# A nanobody loop on a greasy, arginine-lined face of PCu(A)C

The target is the copper chaperone PCu(A)C from Hyphomicrobiales, possibly one domain of the full protein. The binder is a nanobody, a single antibody domain that meets its target mainly through three loops, CDR1 to CDR3. Structures and binding effects alike were computed here, not measured.

Target sequence: MTLTVEHAEILIADGDGSPARGFLTIWNGTDTHAYLAKVSSEAFANIRLMRTPFNSDDDAAGPVGGPLLVPAHAELQMRIGGIHLLLADPASPIDQSESQRLMLIFDDGQEVEVSAYLVPSSDRLTSHRHGEADRSAN

Starting nanobody sequence: QVQLVESGGGLVQAGGSLRLSCAASGITFSDFSMAWYRQDPGKQRALVARITRTGSTKYDDSVKGRFTISRDNAKNTVHLQMNSLKPEDTAVYYCNAIDYVDDLNYWGQGTQVTVSS

The two are predicted to dock like this:
């Protein structure tokens, strides 16, 4: 039973200078809750965990107010309109042909590294192409 | 502890029917959207059908008119009625419960559906 990152994508902002957004899918196959405290990368000097409130516009996004829970035997799937990474202050111009390494740091000191690949538009994200979870609670 | 347990899979002749069931425990079932996904070897899981907390449904185009998803909140179950089965419906089918507030998915262990020609 392992804690793994099954998928990682970075959506680069299209020419307006906005920070990139990251979308991880984290599987907690263990019997204990995991708490993601931080994500870091040599490619971006400033990475924050963000949440868009349910049924709100993306511009309502704000920082997650503590370590992010991934319960035992659950999968956290970051998405447009939900939990995501904000990736700012790139260390060098981003080469779209390369993956970028991200390090996930959990509250208990566990670290998980993943290679994230760049996606040119939101309709190319895995969560958009393979499954549409219902976004309406009303 | 959250559990999703699928049943109802098996071997069936083309043109036949199966009814998949998924029993959920450890969640407040009425607060979750439920779905069935399928997985072919070497591929990512793909949505087959979903049903929201309020009963709205969505289907993959390949199964519309043949498959029906339903939920019974009193029994904490979700079902997939699979009619007019084709060999291309052969896959492992997974029950999924999704919480959009916290972006969490819970998955069953899967049930095999095999449709012979």
């Amino acid at each position: 039973m392992t804690l793994t990152v099954e998928h990682a994508e970075i959506l680069i902002a299209d020419g307006d200078g906005s920070p990139a957004r990251g979308f991880l899918t984290i599987w907690n196959g263990t019997d204990t809750h995991a708490y993601l405290a931080k994500v870091s990368s040599e490619a971006f000097a400033n990475i924050r965990l963000m949440r868009t409130p349910f049924n709100s516009d993306d511009d309502a996004a704000g920082p997650v107010g503590g370590p992010l829970l991934v319960p035992a035997h659950a999968e956290l799937q970051m998405r447009i309109g939900g939990i995501h990474l904000l990736l700012a202050d790139p260390a060098s111009p981003i080469d779209q042909s390369e993956s970028q390494r991200l390090m996930l740091i959990f509250d208990d000191g566990q670290e998980v590294e993943v290679s994230a690949y760049l996606v040119p538009s939101s309709d190319r994200l895995t969560s958009h192409r393979h499954g549409e979870a219902d976004r309406s609670a009303n | 502890q959250v559990q999703l347990v699928e049943s109802g899979g098996g071997l069936v002749q083309a043109g036949g029917s199966l009814r998949l069931s998924c029993a959920a425990s450890g969640i407040t079932f009425s607060d979750f959207s439920m779905a069935w996904y399928r997985q072919d070897p070497g591929k990512q899981r793909a949505l087959v059908a979903r049903i929201t907390r309020t009963g709205s449904t969505k289907y993959d185009d390949s199964v519309k008119g043949r498959f029906t998803i339903s939920r019974d909140n009193a029994k904490n179950t979700v079902h997939l009625q699979m009619n007019s089965l084709k060999p291309e419906d052969t896959a492992v089918y997974y029950c999924n419960a999704i919480d959009y507030v916290d972006d969490l998915n819970y998955w069953g262990q899967g049930t095999q559906v095999t449709v012979s020609s």

Residues are numbered sequentially along each chain, not by an antibody scheme.

The site poses a mixed chemical problem. Target residues L68, L69, V70, P71, L76 and I83 offer greasy surface, which rewards burial away from water. Around them lie charged groups, including R51, R79, R135 and E75, and strand backbone that can form hydrogen bonds. A binder must cover the first without leaving the others unsatisfied. The starting nanobody approached mainly with CDR3: Y100 and V101 lay against target F54, D102 and D103 formed salt bridges with R51 and R79, L104 met P71 and L76, and N105 paired with E75.

## The CDR3 tip and the leucine-proline patch

The first variant combined Y100F + V101M + L104Y + Y106M. In the starting design, Y100 touched target F54 and A133, V101 touched F54, L104 covered P71 and L76, and Y106 rested on A74. Summed up in a word, the predicted effect on binding was "better", and this variant became the baseline. Y104 now covered L69 as well as P71 and L76, and its side chain hydrogen-bonded to the backbone of L69. F100 and M101 stayed against F54, and M106 against A74. Tyrosine's ring and polar hydroxyl probably suit this patch, but the four substitutions cannot be credited separately.

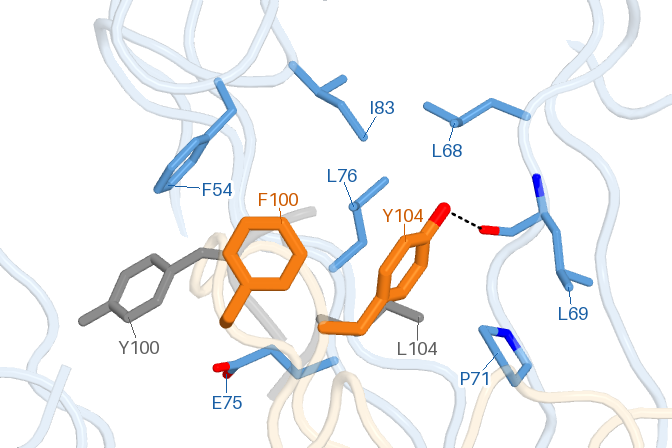
Y100F and L104Y, with the old side chains in gray, the new ones in orange and target residues including F54, L69, P71 and L76 in blue. Dashes in these pictures mark polar contacts in a single prediction; only those that persist from model to model count as bonds in the text.

The next variant carried I98Q + F100I + M101D + N105L. I98 had touched target H130, F100 and M101 had touched F54, and N105 had shared a backbone pairing with E75 and a hydrogen bond with H130. Basically, the set was predicted to push binding sharply downward, so the baseline stood. The model could not settle on a reliable placement for the variant. Placing an acid and an aliphatic residue where M101 and F100 met F54 may have hurt, though the set hides each share.

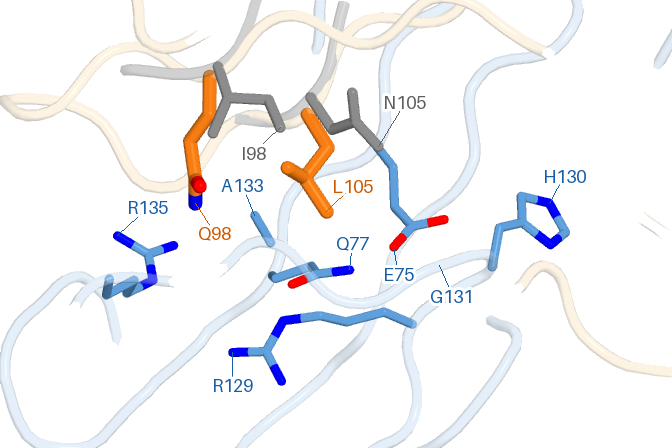
I98Q and N105L, with target residues including E75, Q77 and H130.

D102T was tried alone. In the baseline, D102 made only slight contact with target Q77, R79 and H128. With D102T in place, the baseline was predicted to remain the better binder by a wide margin, and it was kept. No dependable pose emerged. Threonine lacks aspartate's negative charge, a plausible loss near arginine, but such slight contacts hardly explain so large an effect.

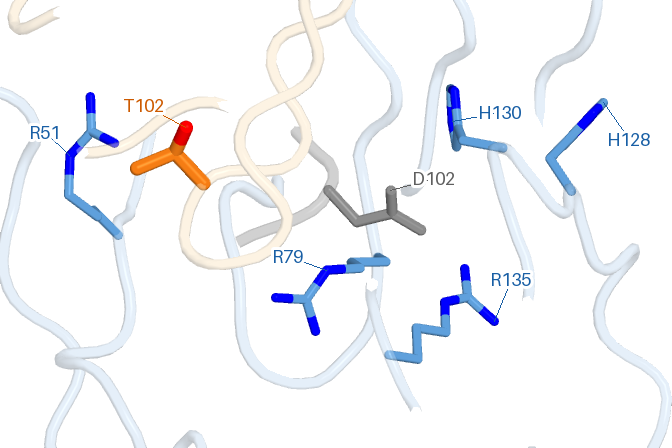
D102T, laid onto the earlier design's pose, with target residues including R51, R79 and H128.

Y104K replaced the tyrosine that covered target L69, P71 and L76 and hydrogen-bonded to the backbone of L69. In a word, the predicted result was "worse", and by a large measure; the baseline was unchanged. The contacts of K104 could not be modelled with confidence. Lysine is polar but has no aromatic ring, and its charge is probably costly to bury against greasy residues.

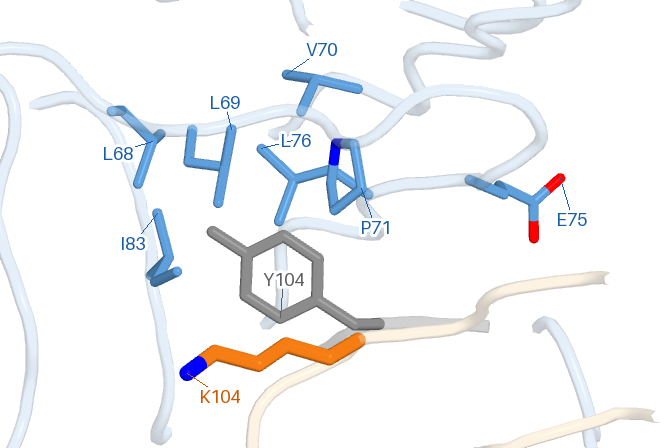
Y104K, laid onto the earlier design's pose, with target residues including L69, P71 and L76.

## The CDR1 and CDR2 flank

Attention moved to the neighboring loops with S33F + R50Q + I51F + R53Q. S33 had hydrogen-bonded to target D134, and the side chain of R50 to the backbone of H130; I51 and R53 had no steady target contact. Basically, this set was predicted to drive binding far downward, and the baseline stayed in place. The new side chains had no trustworthy modelled positions. Losing the polar S33 and the charged R50 may have contributed, but the set cannot show which change mattered.

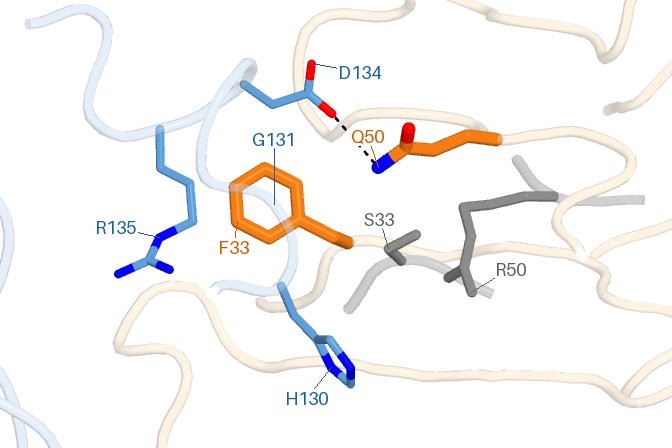
S33F and R50Q, with target residues H130, G131, D134 and R135.

R53K tested one of those positions alone, where the arginine had no steady partner on the target. Had R53K gone ahead, the baseline would have been the far better binder, according to the prediction, so it was retained. The variant's pose was too uncertain to read. Both residues are positively charged, and the contacts offer no explanation for the result.

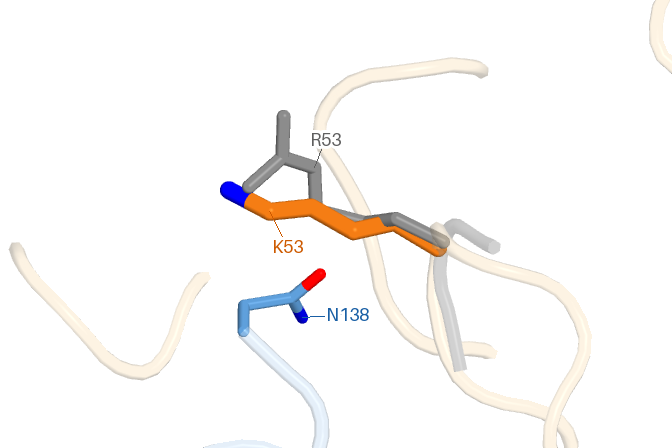
R53K, laid onto the earlier design's pose, with target residue N138.

## CDR3 again: F54 and the greasy patch

M101E changed the residue that lay against target F54 and whose backbone hydrogen-bonded to R79. The word for its predicted effect was "worse", and the baseline carried on. E101 gained a salt bridge with R51 and kept both earlier contacts, while N105 lost its hydrogen bond to H130. The new ion pair apparently did not repay the loss of a greasy side chain beside F54.

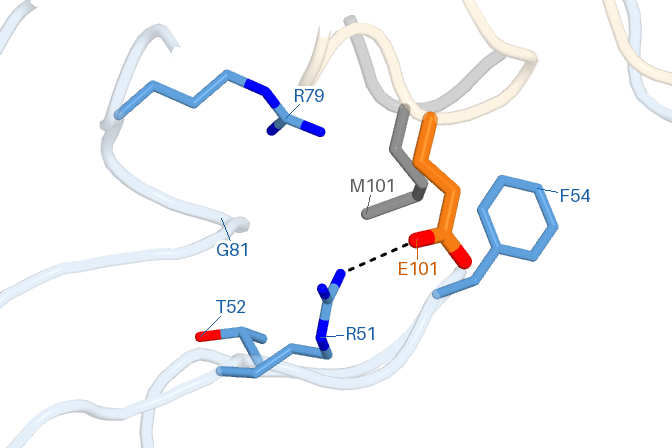
M101E, with target residues including R51, F54 and R79.

Y104L kept a greasy side chain over target L69, P71 and L76 but removed the group that hydrogen-bonded to the L69 backbone. Basically, it was predicted to push binding strongly downward, and Y104 remained in the baseline. L104 could not be placed reliably. Leucine has neither the ring nor the polar group of tyrosine, so greasiness alone was probably insufficient.

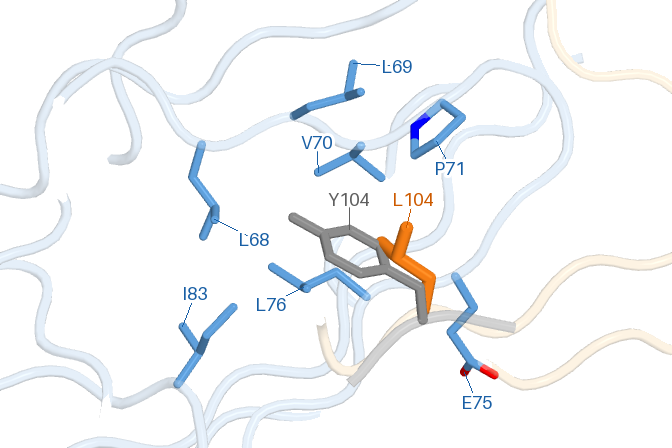
Y104L, with target residues including L69, P71 and L76.

Next came S56W + F100I + N105R + M106F. S56 had no steady target contact, F100 lay against F54, N105 paired with the E75 backbone and bonded to H130, and M106 touched A74. If this set had been adopted, the baseline would have been much the better predicted binder, so nothing carried forward. No clear interface could be modelled. Bulk and charge were added together, leaving the cause unresolved.

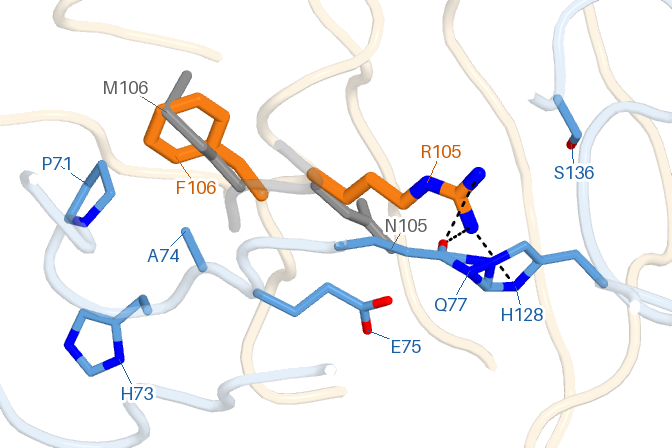
N105R and M106F, with target residues including P71, A74, E75 and Q77.

Y104I returned to the contact with L69, P71 and L76, again exchanging tyrosine for an aliphatic residue. In a word, its predicted effect was "worse", by a wide margin, and the baseline held. The pose was again unreliable. Like leucine, isoleucine lacks both ring and polar group, which probably explains part of the loss.

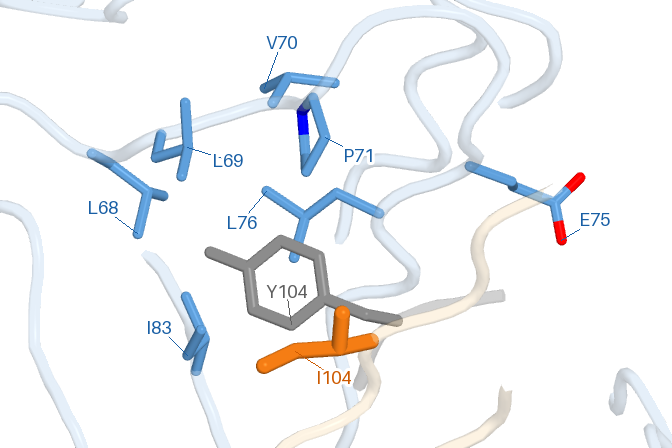
Y104I, laid onto the earlier design's pose, with target residues including L69, P71 and L76.

## CDR1 beside D134

S33N altered the CDR1 serine that hydrogen-bonded to target D134. Basically, this substitution was predicted to push binding upward, and it joined the baseline. Yet N33 made no steady contact with the target. The T52 contact with D134 and the N105 hydrogen bond to H130 also disappeared, so the contacts do not explain the gain.

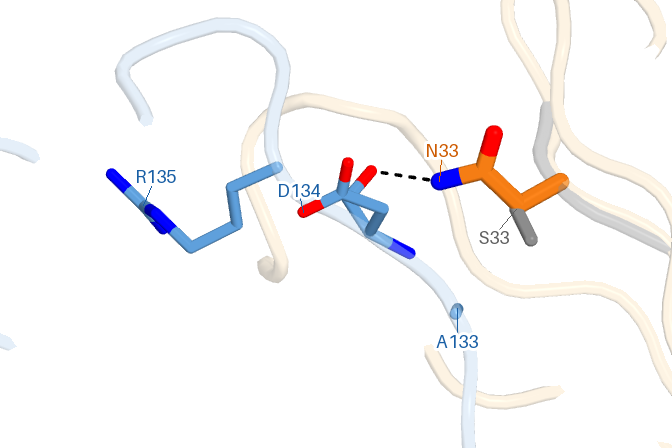
S33N, with target residues A133, D134 and R135.

## CDR3 along the target strand

N105K changed a residue now joined to target E75 by a backbone-to-backbone hydrogen bond. With N105K, the baseline was predicted to stay far ahead as a binder, and it was kept. The model gave no dependable contacts for K105. Lysine might have been expected to attract E75; a longer, charged side chain was apparently poorly tolerated nonetheless.

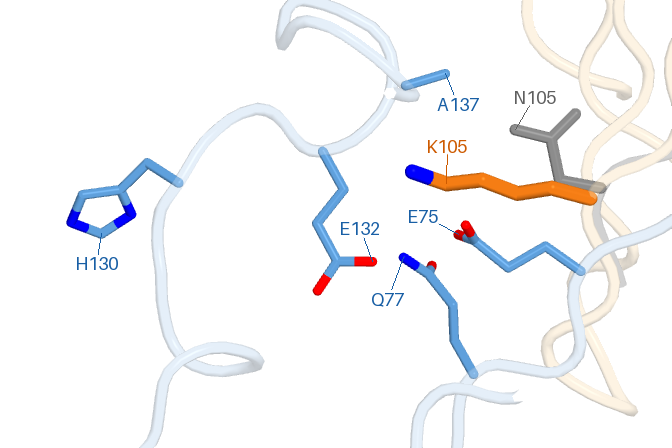
N105K, with target residues including E75, Q77 and H130.

Y104W exchanged one aromatic residue for another at the patch formed by target L69, P71 and L76. In a word, the predicted effect was "neutral", and the baseline was left unchanged. W104 kept the side-chain hydrogen bond to the L69 backbone and the contacts with L69 and P71, but not L76. The pose shifted, trading some contacts elsewhere for others. Tryptophan also joins an aromatic ring to a polar group, which likely explains why it could stand in for tyrosine.

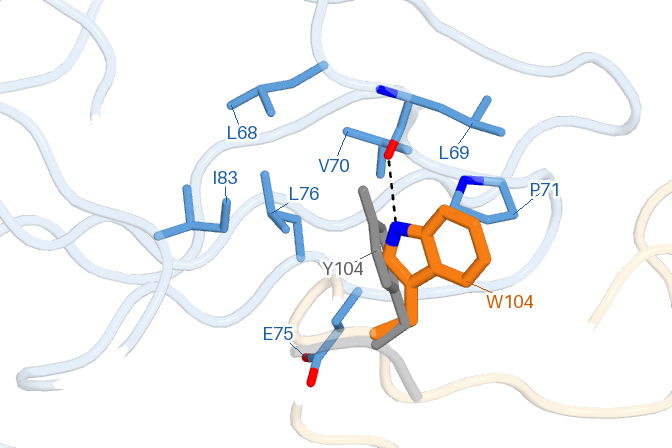
Y104W, with target residues including L69, P71 and L76.

D103N replaced an aspartate that paired with the backbone of target Q77 and touched I83. Basically, it was predicted to push binding upward, and N103 entered the baseline. The backbone pairing survived, and the new side chain hydrogen-bonded to the Q77 backbone while touching Q77 and R79. Nearby, D102 formed a salt bridge with R51. A neutral amide can bond to backbone without burying a charge, a likely advantage here.

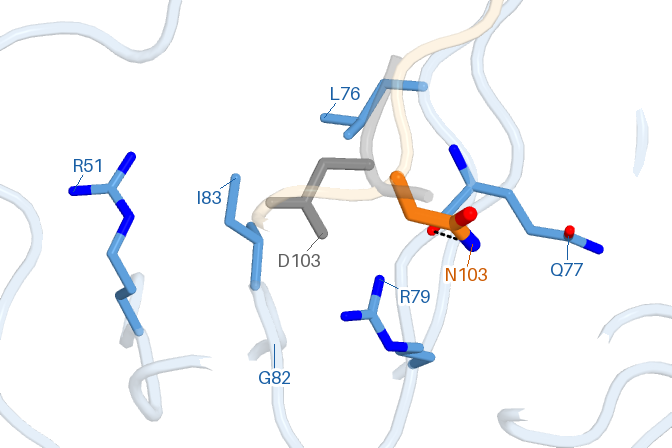
D103N, with target residues including R51, Q77, R79 and I83.

N105D kept nearly the same size at the position paired with the backbone of target E75, but added a negative charge. Had it been accepted, the baseline would have been the far better predicted binder; N105 therefore stayed. No firm pose was found. Since the size hardly changed, the charge is the likely problem, perhaps through repulsion from E75.

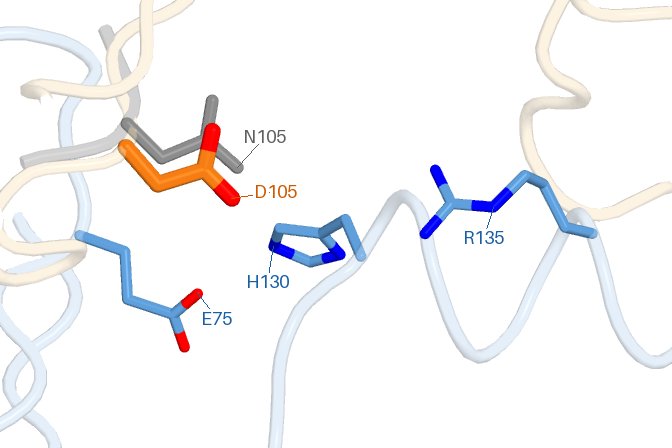
N105D, with target residues E75, H130 and R135.

D102Y replaced the aspartate that now formed a salt bridge with target R51 and touched I83. In a word, the prediction was "worse", and the baseline kept D102. Y102 made only light contact with Q77 and R79, and N103 lost its own contacts with those two residues. Tyrosine cannot supply the negative charge that paired with R51, a probable reason for the decline.

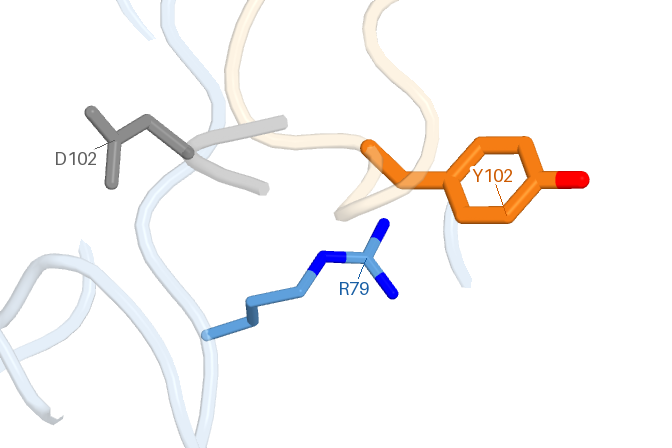
D102Y, with the old binder laid onto the new pose and target residue R79.

The next variant combined T52Y + F100Y + N103D + M106Y, the last three restoring starting residues. T52 had no steady target contact; F100 touched F54, N103 bonded to Q77 and touched R79, and M106 lay on P71 and A74. Basically, the set was predicted to push binding steeply downward, and the baseline persisted. The new contacts could not be resolved. Restoring the charge at 103 may have contributed, but the blame cannot be divided.

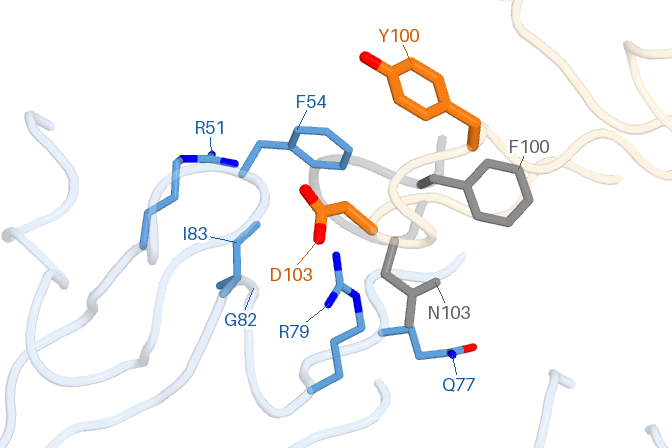
F100Y and N103D, with target residues including F54, Q77, R79 and I83.

Y104L was then tried again, now in a baseline containing N33 and N103. Y104 still covered L69, P71 and L76 and hydrogen-bonded to the L69 backbone. With Y104L, the baseline was predicted to remain the better binder, though not by the wide margin seen earlier. L104 kept P71 and L76 but lost both contacts with L69. The missing ring and polar group again offer a likely reason.

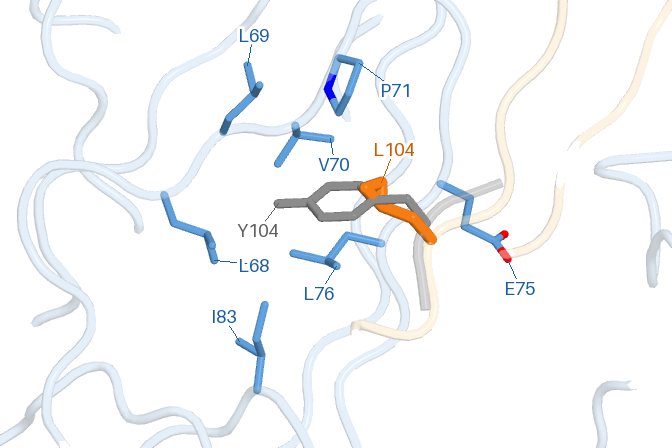
Y104L, with target residues including L69, P71 and L76.

## The finished interface

The best design overall was the baseline carrying S33N, Y100F, V101M, D103N, L104Y and Y106M. It was predicted to bind far better than the starting nanobody, with moderate confidence in its modelled interface.

Final nanobody sequence: QVQLVESGGGLVQAGGSLRLSCAASGITFSDFNMAWYRQDPGKQRALVARITRTGSTKYDDSVKGRFTISRDNAKNTVHLQMNSLKPEDTAVYYCNAIDFMDNYNMWGQGTQVTVSS

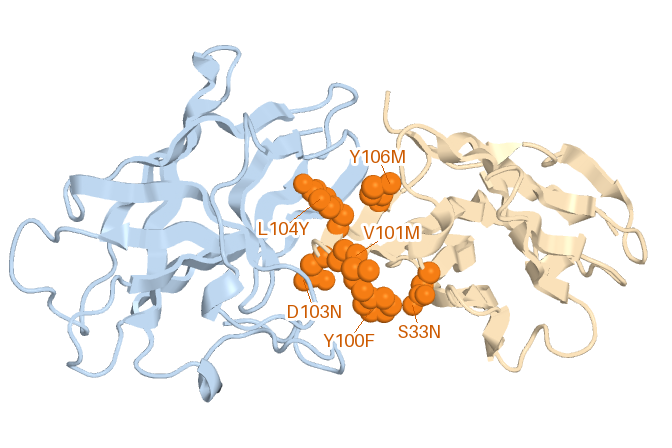
The whole final complex, with the target in pale blue, the binder in pale orange and the side chains that differ from the start as orange spheres.

## What this target wants from a binder

The predictions favor a CDR3 that carries most of the interface. Position 104 wants an aromatic side chain with a polar group, to cover L69 and P71 and bond to the L69 backbone. Tyrosine and tryptophan served about equally; lysine, leucine and isoleucine did not.

Position 102 favors aspartate, which can pair with R51, over threonine or tyrosine. Position 103 favors neutral asparagine over aspartate for bonding along Q77. At 105, asparagine is the safest choice: lysine and aspartate each fared far worse alone, and leucine and arginine appeared only in losing sets.

Beside F54, methionine at 101 was favored over glutamate, even though glutamate reached R51. Phenylalanine at 100 and methionine at 106 belong to the best design, but their separate value is unproven because they changed only in groups.

Outside CDR3, asparagine at 33 and arginine at 53 are favored for reasons the contacts do not reveal. The broad caution is to avoid burying charge in the greasy patch, and to avoid assuming that a new salt bridge, or greasiness alone, will improve predicted binding.